# A nanobody against a DUF1934 protein, change by change

The target is a DUF1934 domain-containing protein from Dubosiella newyorkensis, possibly just one domain of it. Nothing here was measured: structures and effects alike are computed.

Target sequence: MTHVIVLKNLKNDEIVFQGNGEMIIEENGNWKISFQDRSRTFHYAFEEPRYVMDHKTDMAVHLEFDENEEKNGWIETVYGRIDVQVKTRFLQVMKDAIEFAYTLSIHGEEETFHFRLEYTKRSDEVCKQ

Starting nanobody: QVQLQESGGGLVQAGGSLRLSCTASGRTLSLPLMGWFRQAPGKEREFVATVRWYGGNTDYADSVKGRFTISRDNAKNTVYLQMNSLKPEDTAVYYCAATKHDFARLSAFYDYWGQGTQVTVSS

Numbering runs sequentially along each chain, without an antibody scheme. The starting design sits on the target through CDR3. Binder A104, R105 and S107 hydrogen-bond through the backbone to target strand residues E111 and E109. Binder H101 rests on target M59, while F103 and F109 cover a hydrophobic patch around target M59 and I75.

## 1. S107R+A108I

In CDR3, S107 makes backbone and side-chain hydrogen bonds to target E109, and A108 grazes target I82 and E109. The double mutant underperforms in silico. R107 keeps the backbone bond and forms a salt bridge with E109, and I108 packs against I82. These reasonable-looking contacts do not explain the loss, and neither change can be blamed alone. The starting design stays.

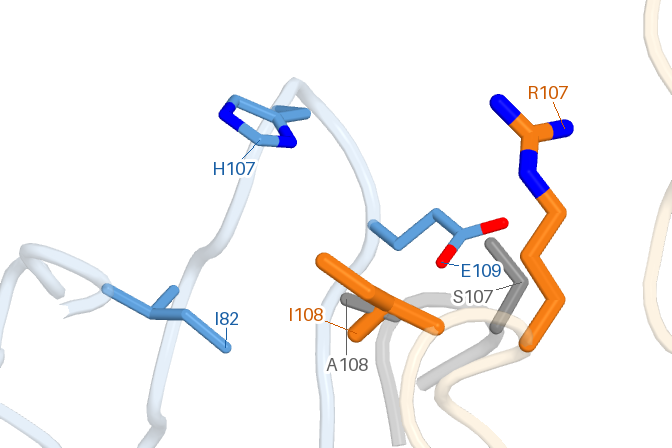
S107R+A108I beside target I82, H107 and E109, with old side chains gray, new ones orange and target residues blue. The close-ups each come from a single predicted structure, whose polar contacts are dashed; the discussion ignores those that don't recur across predictions.

## 2. N57H+L106F

N57 in CDR2 just reaches target N12, while L106 in CDR3 lies along target E109, E110 and E111. The predicted effect is positive, making this the running best. H57 rests on N12 and hydrogen-bonds to its backbone. F106 keeps the leucine's contacts and extends to target L104 and I106, probably burying more hydrophobic surface. Either change, or both, could be responsible.

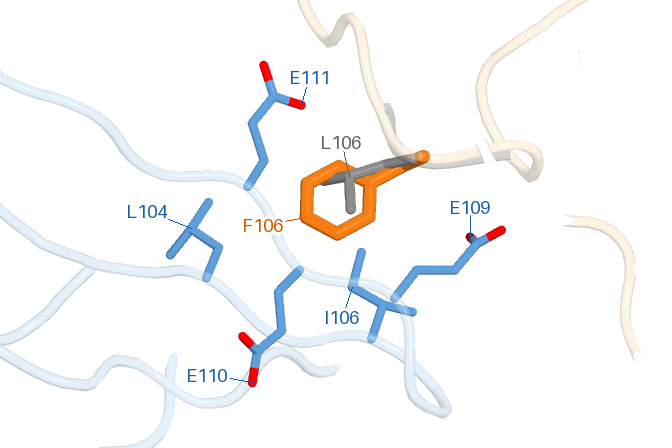
L106F with target L104, I106 and E109 to E111.

## 3. S107T

Serine 107, hydrogen-bonded to target E109, becomes threonine. The mutant is superior by the score and is carried forward. T107 makes the same bonds, and a salt bridge between binder R52 and target E14 disappears, so the contacts do not account for the gain. Threonine's β-branching may favor the extended backbone that suits this strand.

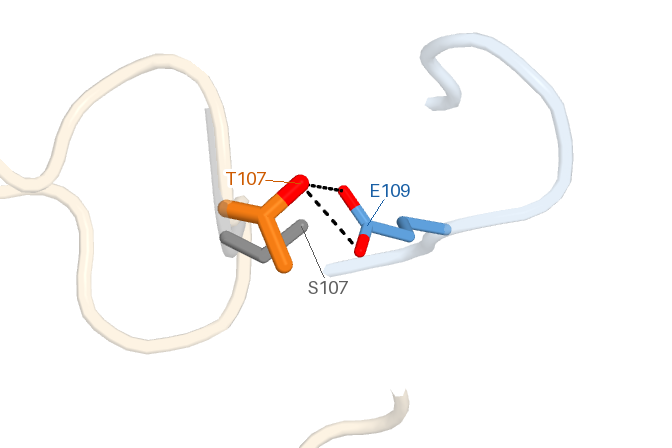
S107T next to target E109.

## 4. R52S+D102L

R52 in CDR2 brushes target N12, and D102 in CDR3 sits near the like charge of target E14. Together the changes are predicted to be severely damaging, and both are dropped. The model cannot place the nanobody reliably, leaving no contacts to interpret and no way to separate the two effects.

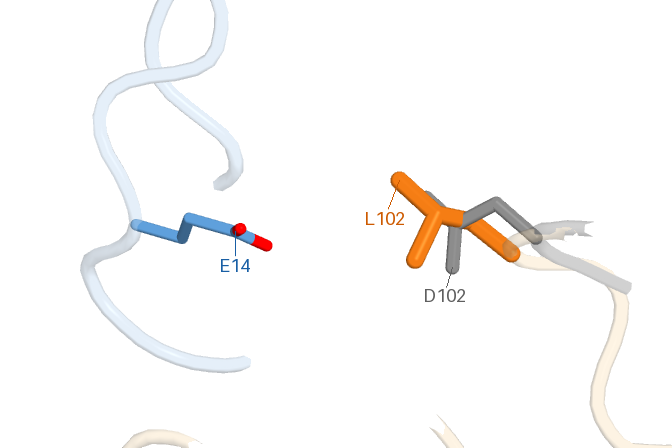
D102L near target E14.

## 5. D102G

Here only D102, the acidic neighbor of target E14, changes. This mutant is expected to be a weaker binder than the running best, which stands. G102 has just a glancing contact with target E111. Any relief of repulsion may be outweighed by the flexibility glycine brings to the loop.

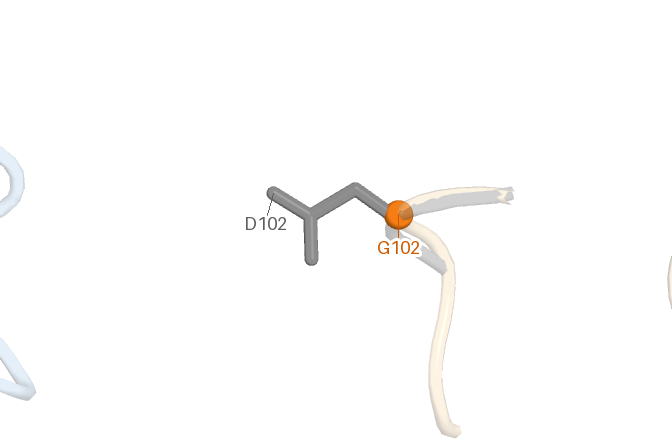
D102G, with no target residue close enough to be drawn.

## 6. A108L

The methyl group of A108 only skims target E109. Leucine is predicted to be advantageous and joins the running best. It reaches lightly to target I82, I106 and H107 as well as E109, plausibly extending hydrophobic cover at the rim of the patch.

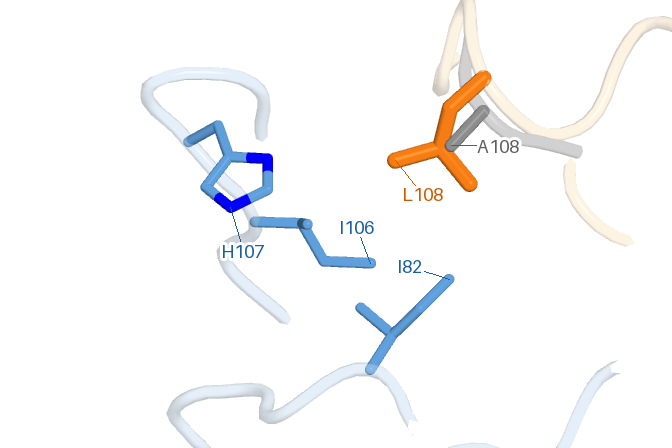
A108L among target I82, I106 and H107.

## 7. F109D

Binder F109 lies against target M59, I75, I82 and I106. With aspartate there, the design is far inferior by the score and is set aside. No dependable pose emerges. The likely cause is trading a large nonpolar ring for a charge that is costly to bury among these side chains.

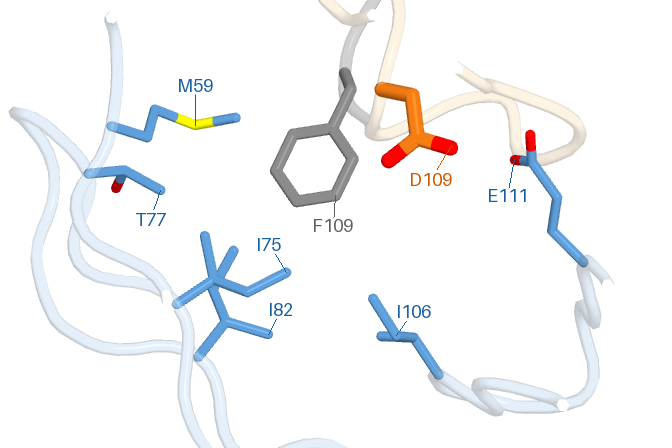
F109D laid onto the earlier design's pose, with target M59, I75, T77, I82, I106 and E111.

## 8. H57N+F106L

This mutant restores two starting residues. H57 rests on target N12, and F106 spans target L104, I106 and E109 to E111. The predicted effect is strongly negative, so H57 and F106 stay.

N57 still lies against N12, but L106 loses target L104 and I106. Target D58 swaps a hydrogen bond with binder H101 for a salt bridge with binder K100, and binder L108 settles onto target I82. The lost hydrophobic reach is a tempting explanation, though the two positions again change together.

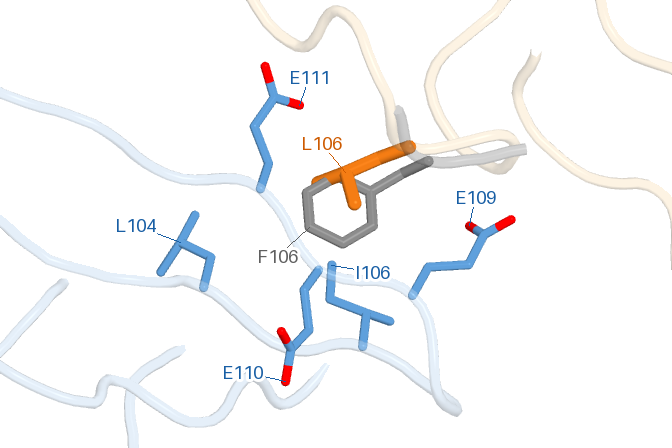
F106L with target L104, I106 and E109 to E111.

## 9. G55N

G55 in CDR2 has no consistent contact with the target. Asparagine is predicted to be tolerated, with essentially no difference, and the running best keeps glycine. N55 hydrogen-bonds to the backbone of target N12, while binder R52 closes onto N12 and L108 onto target I82. A peripheral hydrogen bond may do little more than replace one made to water.

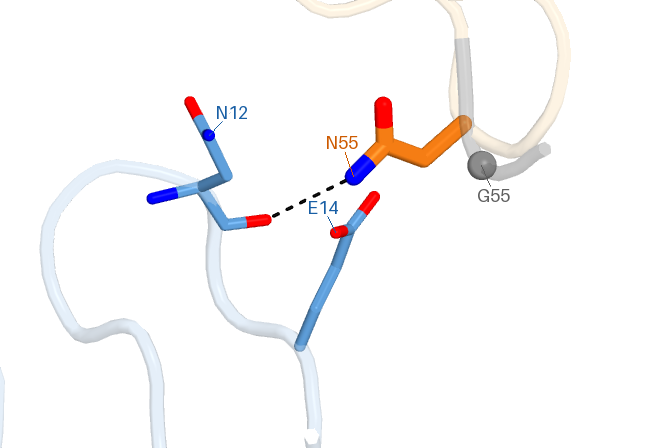
G55N near target N12 and E14.

## 10. L33Y

L33 in CDR1 makes no lasting target contact. The tyrosine mutant outperforms the running best in silico and replaces it. Y33 itself only brushes target N12, but binder R52 now lies against target E14, and binder D102 is no longer close to that like charge. The benefit may be indirect, with the ring arranging its neighbors more favorably around E14.

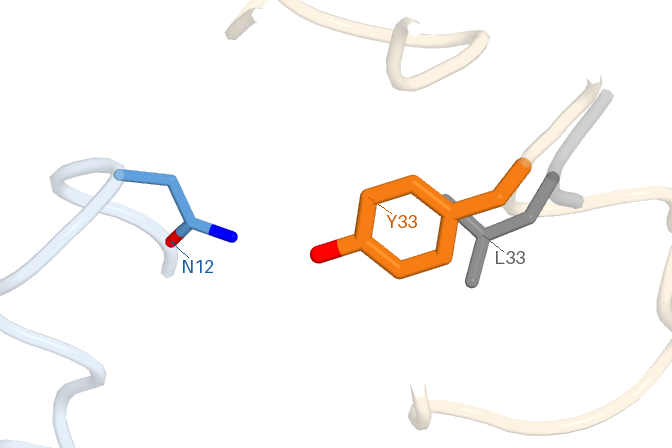
L33Y near target N12.

## 11. F109N

Asparagine replaces the ring that covers target M59, I75, I82 and I106. This is expected to give a much weaker binder, and F109 stays. N109 keeps only faint contact with M59 and I75, although binder F103 gains target V61 and L104. Since a neutral amide also does poorly, charge alone seems insufficient to explain the aspartate result; lost nonpolar bulk fits both.

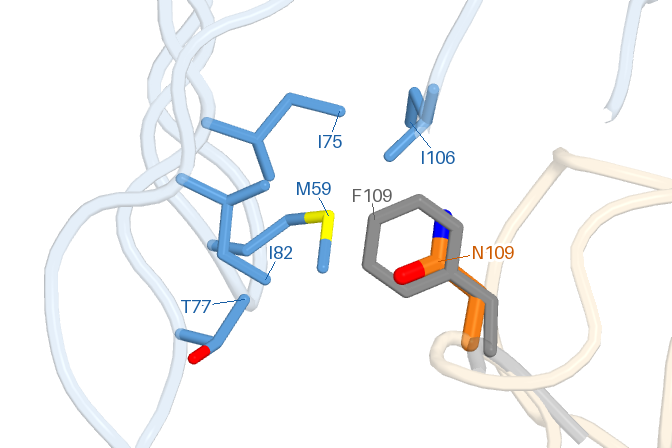
F109N facing target M59, I75, T77, I82 and I106.

## 12. F109L

The same phenylalanine, on target M59, I75, I82 and I106, now becomes leucine. The score is about level, so the running best is unchanged. L109 reaches the same residues more lightly, and binder F103 picks up target V61. This site appears to need a sizeable hydrophobe, though not necessarily an aromatic one.

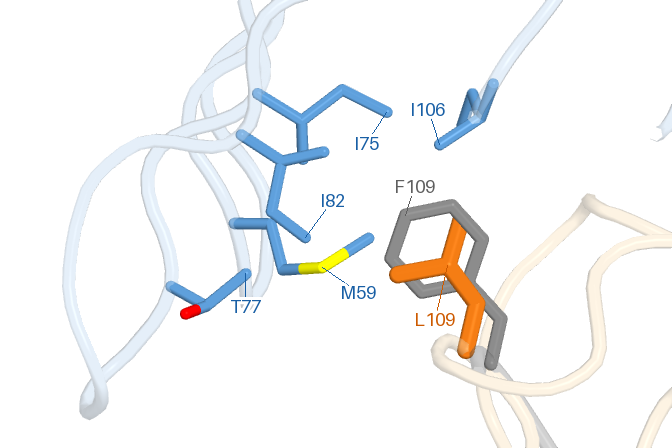
F109L facing target M59, I75, T77, I82 and I106.

## 13. R52N+L108F

In the running best, R52 lies against target E14 in a salt bridge, and L108 rests on target I82. The pair of changes underperforms in silico and is not kept. N52 has no persistent target contact, whereas F108 still covers I82. Losing the salt bridge is a plausible cause, but a cost from the larger ring cannot be excluded.

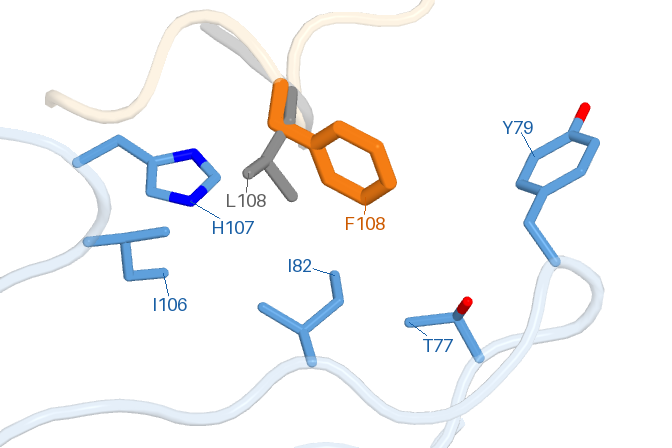
L108F with target T77, Y79, I82, I106 and H107.

## 14. F103H

Binder F103 packs against target M59, I75 and F113. Histidine is predicted to be highly damaging and is discarded. H103 keeps F113 but loses M59 and I75, suggesting that a smaller, polar ring is a poor match for this greasy surface.

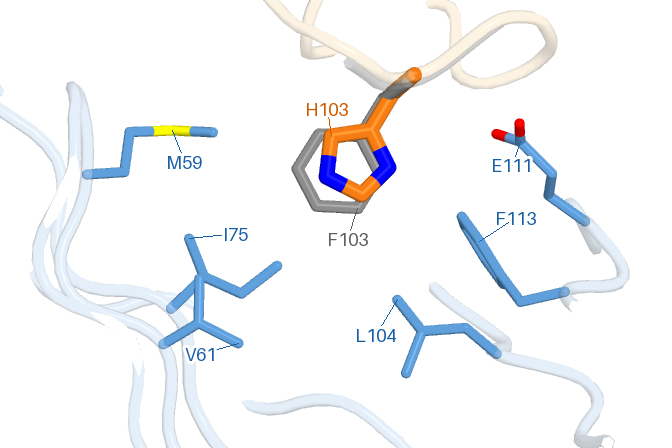
F103H amid target M59, V61, I75, L104, E111 and F113.

## 15. F103I

Isoleucine takes the place of F103 against target M59, I75 and F113. The mutant is inferior by the score, though less so than with histidine, and F103 remains. I103 only grazes target M59, I75 and E111, and loses F113. Hydrophobicity probably helps, but the site seems to need the phenyl ring's reach as well.

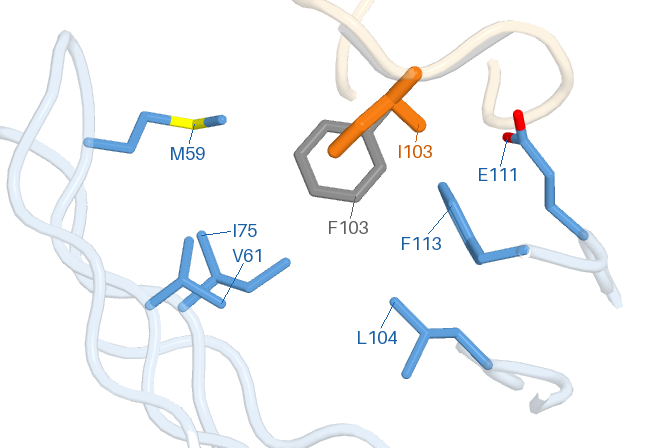
F103I amid target M59, V61, I75, L104, E111 and F113.

## What this target wants

The overall best is mutant 10, carrying L33Y+N57H+L106F+S107T+A108L. It is far superior to the start by the score, and its interface is predicted with confidence.

Final nanobody: QVQLQESGGGLVQAGGSLRLSCTASGRTLSLPYMGWFRQAPGKEREFVATVRWYGGHTDYADSVKGRFTISRDNAKNTVYLQMNSLKPEDTAVYYCAATKHDFARFTLFYDYWGQGTQVTVSS

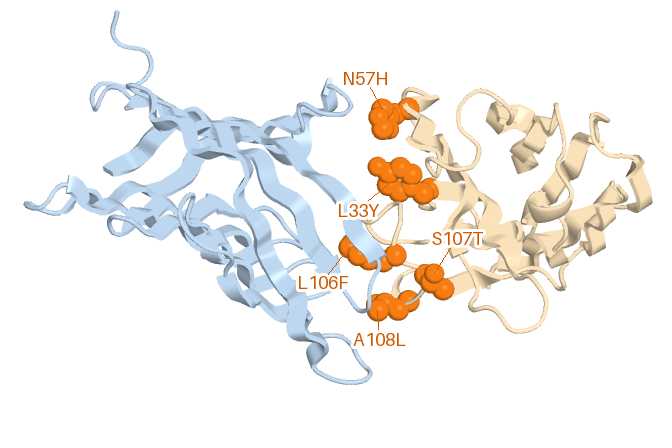
The final complex, with the target pale blue, the binder pale orange and side chains that differ from the start as orange spheres.

The predictions favor a CDR3 that follows the target strand while covering the adjoining hydrophobic patch. Binder A104, R105 and T107 supply backbone hydrogen bonds to target E111 and E109, with threonine preferred to serine at 107. Position 103 wants phenylalanine against target M59, I75 and F113. Position 109 wants phenylalanine or leucine against target M59, I75, I82 and I106. Leucine at 108 adds target I82, and F106, favored together with H57, reaches target L104 and I106.

Around the edge, the favored design places H57 on target N12, hydrogen-bonds H101 to target D58 and pairs R52 with target E14, perhaps helped by Y33. The predictions argue against polar or charged residues at 109, histidine or isoleucine at 103, and glycine at 102. Both mutants that replace R52 also lose ground, though each carries a second change. An extra hydrogen bond or salt bridge does not by itself ensure a predicted gain, and the clearest single-change losses come from uncovering the hydrophobic patch.